The surface this binder covers combines a sheet bearing aromatic and aliphatic side chains, the helices beside it, and loops that present small residues and an arginine. It belongs to a DUF4440 domain-containing protein from Actinomycetes.

Target sequence: MADEAGAHPESQGRDHESDHARLTAAAADWAAAIVSDDSERIARFMADDWVMVSATGVSSREQFLSYVRSGDLTHSAMDLVGPPRIRVYGDTAVFTGRVTNTAHYRGSRFDADEWTTDVFMRRDGRWLCVLSHITAAAPD

The starting design is an 85-residue helical minibinder: GKEEIEKEAEELKKEAKELKKKIREAAAAGDDEKAKALARELFRKYLKVFKKAAEKIGADAAEPFLKEAFKLGDKYGLKHEMSFR

The binder meets the target through its second and third helices and its C-terminal loop. All structures and effects on binding described here are computed, not measured. Each design is made from, and compared with, the best one so far, called the incumbent.

The binder bearing Arg44→Tyr/Lys51→Ala is predicted to stick to the target about as well as the starting design, which remains the incumbent. In helix 2, Tyr44 reaches the target's Ala55, where arginine had no steady partner, while Ala51 gives up the lysine's hydrogen bonds to the target's Thr56 and Gln63. A gain may offset a loss, or neither substitution may matter much.

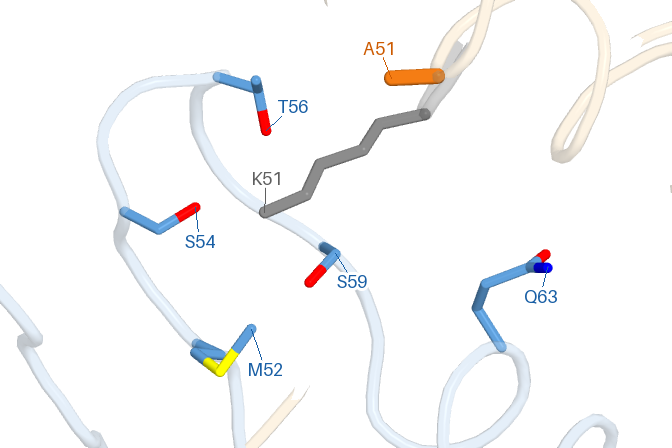
Lys51→Ala near the target's Thr56 and Gln63, with the old side chain gray, the new one orange and target residues blue. These views use one predicted model apiece and draw its polar contacts as dashes; the text follows the consensus of the predictions, so the two can differ.

Should Phe84→Lys be adopted, the target is expected to be held far more weakly. Phe84, in the binder's terminal loop, lies against the target's Leu73, Tyr105 and Phe110. A charged, flexible lysine probably suits that hydrophobic group poorly, although the variant cannot be placed reliably enough to read its contacts.

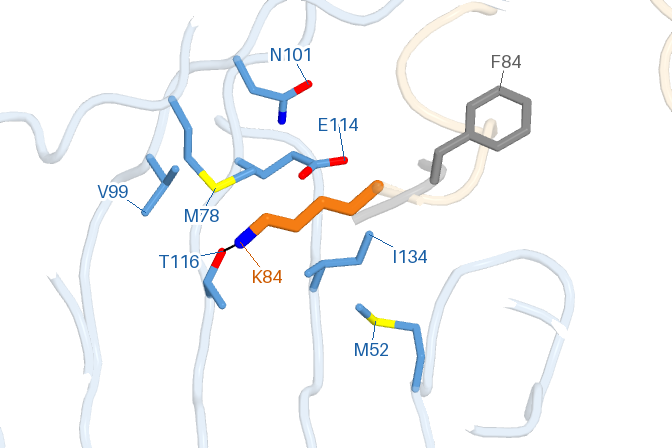
Phe84→Lys, with the target's Met52, Met78, Glu114 and Ile134.

Modelling of Phe50→Ile/Phe84→Ala indicates that the pair hurts binding badly. Both binder rings, one from helix 2 and one from the loop, normally touch the target's Tyr105, and without them no dependable binding arrangement emerges. Lost aromatic packing is a likely cause, but the damage cannot be divided between the substitutions.

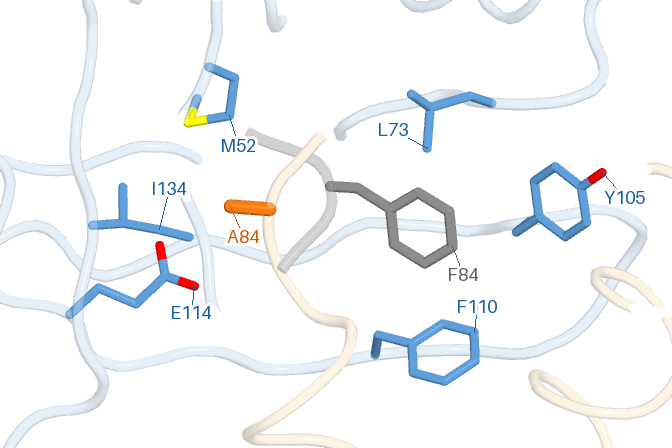
Phe84→Ala, with the target's Leu73, Tyr105 and Phe110.

Introducing Phe84→Thr is predicted to lower binding sharply, and the binder's position on the target is again uncertain. Threonine is uncharged, so charge alone cannot explain the losses at this site. More plausibly, the target's Leu73, Tyr105 and Phe110 need a broad nonpolar face that a short, polar side chain cannot supply.

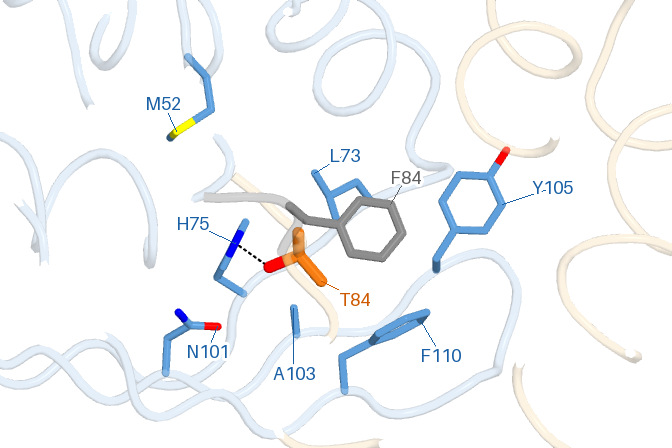
Phe84→Thr, with the target's Leu73, His75, Tyr105 and Phe110.

With Arg44→Leu/Ser83→Thr, the modelled binder sticks better than the incumbent and takes its place. In the terminal loop, Thr83 keeps the serine's hydrogen bond to the target's Glu114 and adds packing against Met52, Ser54 and Ile134. Leu44 only grazes the target's Ala55 and Thr56. The contacts point toward threonine's extra methyl group, but neither substitution is tested alone, and both are carried forward.

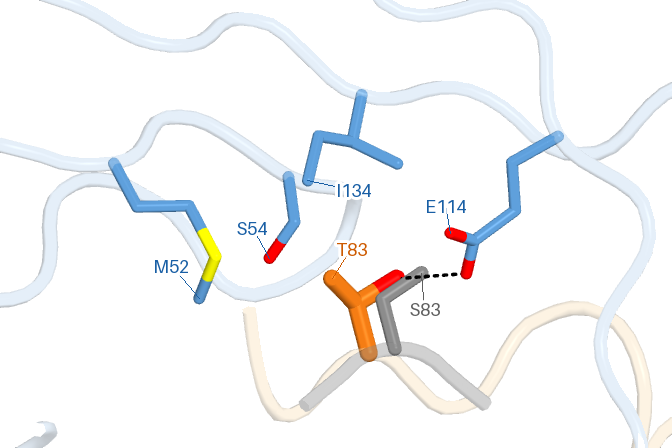
Ser83→Thr, with the target's Met52, Ser54, Glu114 and Ile134.

If Leu66→Phe is added, the predicted hold on the target becomes far tighter, making this design the incumbent. Leucine at this helix 3 position touches only the target's Tyr105, whereas phenylalanine extends to Ser108 and Phe110. The larger ring probably fills out an aromatic cluster shared with the binder's Phe84. Elsewhere, the binder's Glu55 gains a hydrogen bond to the target's Ser60, and its Ala59 loses its hold on the target's Arg106.

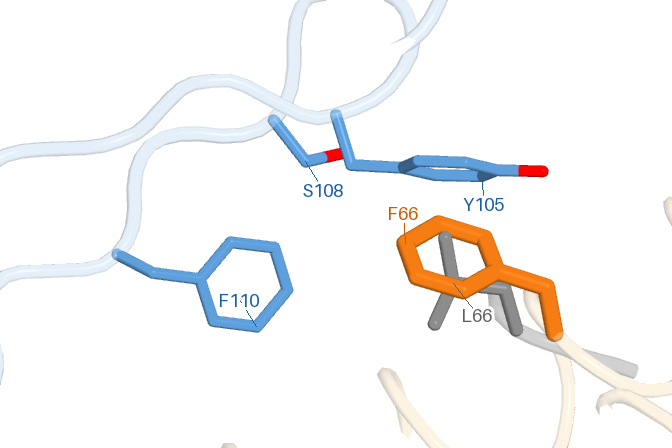
Leu66→Phe, with the target's Tyr105, Ser108 and Phe110.

Evaluated next, Phe84→Tyr severely hurts computed binding. The ring still rests against the target's Leu73, Tyr105 and Phe110, while the binder's Thr83 slips off the target's Met52 and hydrogen bonds appear elsewhere. These shifts do not readily explain so large a loss. One possibility is that the added hydroxyl is costly to bury in nonpolar surroundings.

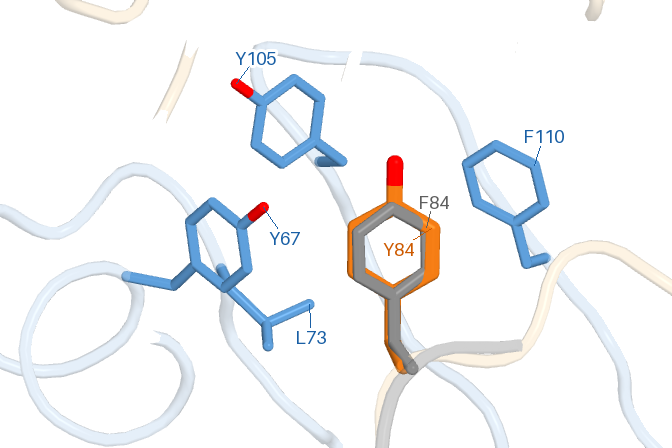
Phe84→Tyr, with the target's Tyr67, Leu73, Tyr105 and Phe110.

Introducing Ala54→Val raises predicted binding, and the substitution joins the incumbent. Both side chains meet the target's Tyr67 from helix 2, so valine presumably helps by covering more of the same ring. Nearby, the binder's Lys51 exchanges a backbone hydrogen bond with the target's Gln63 for packing against that residue.

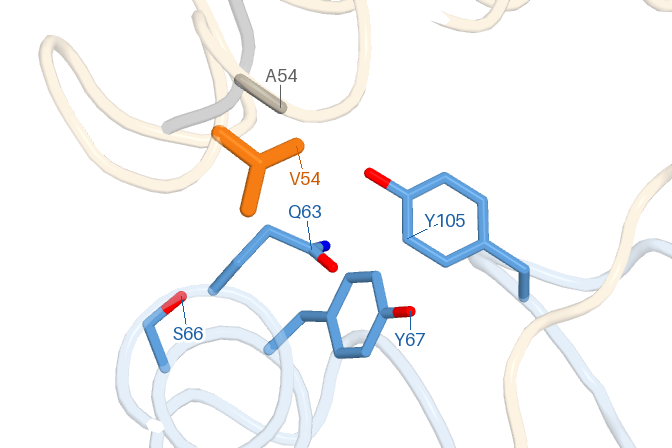
Ala54→Val, with the target's Gln63, Ser66, Tyr67 and Tyr105.

The design carrying Asp60→Phe is expected to stick far worse than the incumbent. Asp60, in helix 3, forms a salt bridge with the target's Arg106, and the variant yields no trustworthy complex. Removing the negative charge probably accounts for this, although the bulk of the ring could also contribute.

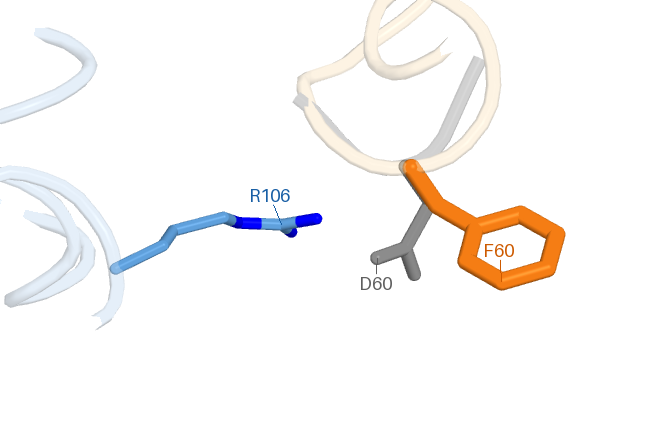
Asp60→Phe beside the target's Arg106, with the variant laid onto the earlier design's pose.

Should Thr83→Asn be adopted, the target is predicted to be held more weakly. Asparagine keeps contact with the target's Ser54 and Ile134 and makes a hydrogen bond to Glu114, which threonine no longer makes in the current incumbent. However, it loses the target's Met52, and the binder's Lys51 loses its bond to Ser54. Nonpolar packing appears to be worth more here than the added polar contact.

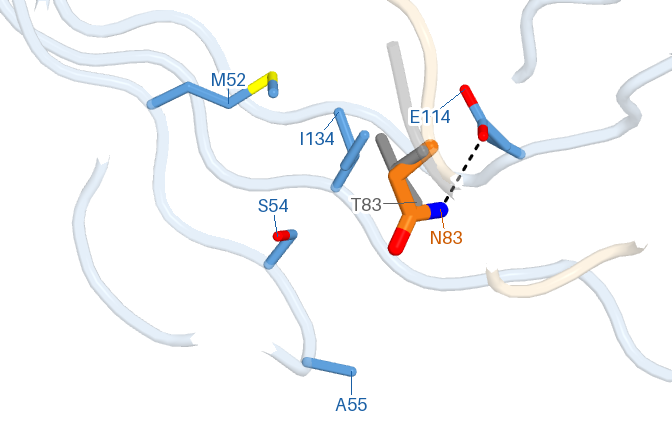
Thr83→Asn, with the target's Met52, Ser54, Glu114 and Ile134.

When Phe66→Trp is evaluated, it hurts modelled binding. Tryptophan meets the same target residues as the incumbent's phenylalanine, Tyr105 and Phe110, and the binder's Lys51 even gains hydrogen bonds, so the contacts leave the decline unexplained. With leucine also ranking lower, a single six-membered ring may be the best fit for the space.

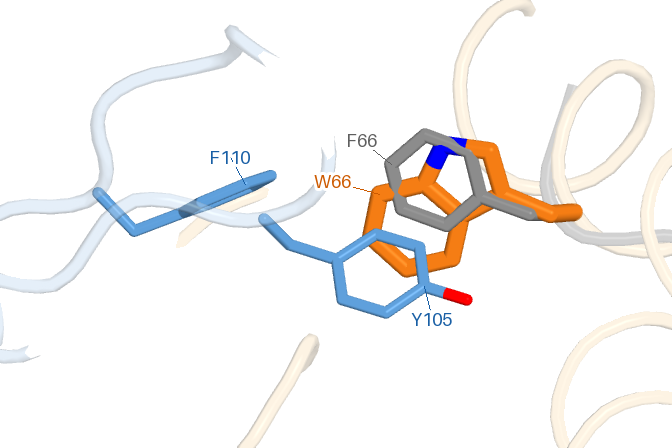
Phe66→Trp, with the target's Tyr105 and Phe110.

Introducing Val54→Ile/Arg85→Asn is expected to lower binding greatly. In the incumbent, Val54 touches the target's Tyr67, while the terminal Arg85 lies against the target's Trp30 and Phe64, makes a backbone hydrogen bond with His75 and pairs with Asp118. The variant has no reliably defined placement. Asparagine lacks arginine's reach and charge, which makes it the likelier culprit, but crowding by isoleucine cannot be excluded.

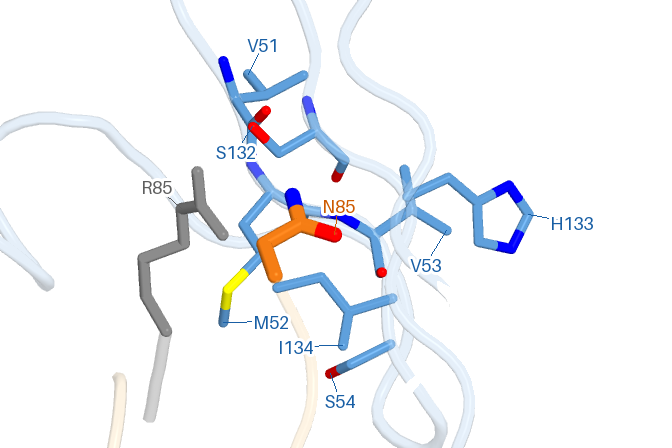
Arg85→Asn, with the variant laid onto the earlier design's pose near the target's Met52, Ser132 and Ile134.

A binder with Leu47→Tyr/Glu81→Phe sticks about as well as the incumbent in the prediction, so neither substitution is kept. Tyr47 in helix 2 touches the target's Thr56 as leucine does, and Phe81 in the loop settles onto the target's Ala55, which glutamate only brushes. Meanwhile the binder's Lys48 loses Thr56, and its Lys51 switches from Ser54 and Gln63 to Thr56. Extra aromatic bulk around this target loop seems to bring no net benefit.

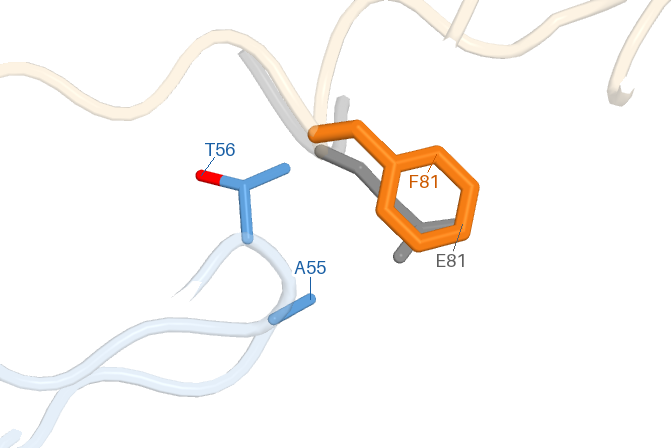
Glu81→Phe, with the target's Ala55 and Thr56.

If Lys51→Arg/Glu55→Tyr is adopted, the computed hold on the target weakens. Arg51 keeps the hydrogen bond to the target's Ser54 and adds bonds with Thr56 and Gln63. Tyr55 stays against the target's Glu62 and Gln63 but lacks glutamate's bond to Ser60, and the binder's Thr83 loses its packing on Met52 and Ser54. Those losses may outweigh the new bonds, though neither helix 2 substitution can be blamed separately.

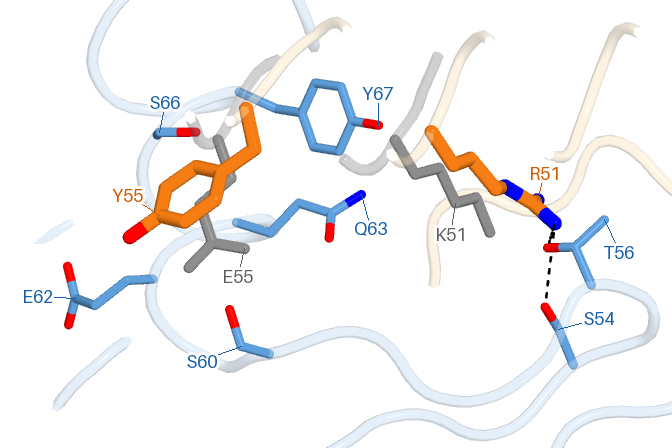
Lys51→Arg/Glu55→Tyr, with the target's Ser54, Thr56, Ser60, Glu62 and Gln63.

Evaluation of Arg85→Tyr shows a large loss in predicted binding. Tyrosine lies against the target's Met52 and Phe64 but gives up the Trp30 contact, the backbone hydrogen bond with His75 and the salt bridge with Asp118. The binder's Glu55 also loses the target's Ser60 and Gln63. This single substitution suggests that packing alone cannot replace arginine's combination of length and positive charge.

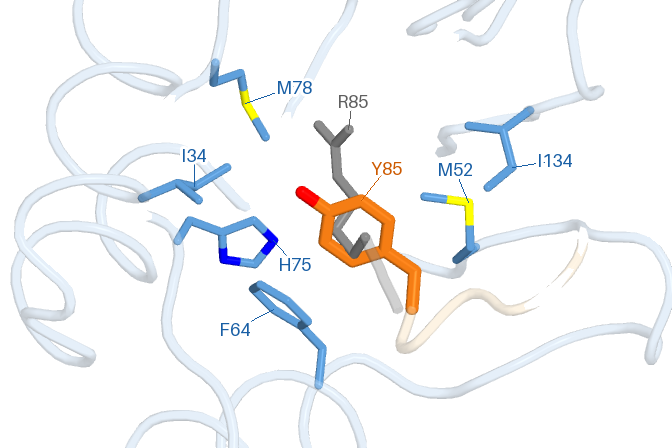
Arg85→Tyr, with the old binder laid onto the new pose near the target's Met52, Phe64 and His75.

Introducing Ala59→Leu is predicted to lower binding steeply. Alanine in helix 3 only skims the target's Asp72, Tyr105 and Arg106, whereas leucine presses against these and Tyr67. The binder's Phe84 loses its own contact with Tyr67, and its Lys48 and Glu55 lose packing as well. The larger side chain may act as a wedge, gaining local contact while disturbing the wider fit.

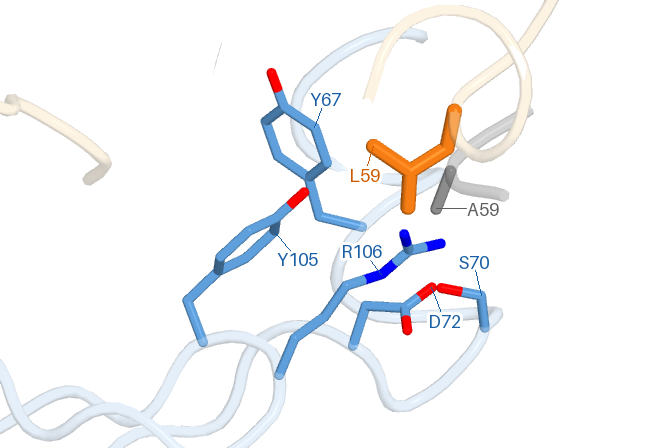
Ala59→Leu, with the target's Tyr67, Asp72, Tyr105 and Arg106.

The best design overall carries Arg44→Leu/Ala54→Val/Leu66→Phe/Ser83→Thr. Its interface is modelled with confidence, and it is predicted to bind far better than the starting design.

Final sequence: GKEEIEKEAEELKKEAKELKKKIREAAAAGDDEKAKALARELFLKYLKVFKKAVEKIGADAAEPFFKEAFKLGDKYGLKHEMTFR

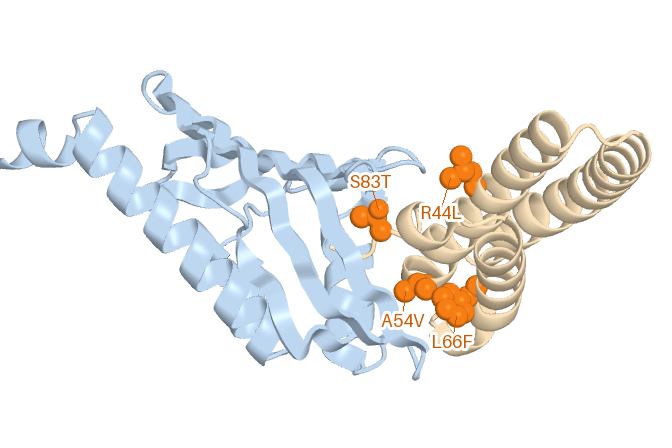
The final complex, with the target pale blue, the binder pale orange and side chains that differ from the start as orange spheres.

The predictions favor a binder that packs phenylalanines at positions 66 and 84 around the target's Tyr105 and Phe110. The fit appears specific, since leucine and tryptophan rank lower at 66, and even tyrosine is far worse at 84. They also favor complementary charges, with Asp60 facing the target's Arg106 and Arg85 reaching its Asp118. Compact, branched side chains support these anchors: valine at 54 against the target's Tyr67, and threonine at 83 against its Met52 and Ile134.

Position 59 is best left small, and Lys51 and Glu55 are preferred to the arginine and tyrosine pair. Added rings near the target's Ala55 and Thr56 offer no evident advantage in the combinations tried. For predicted affinity, the main things to avoid are polar groups at 84, loss of either charged anchor, and bulk that makes new contacts at the expense of existing ones.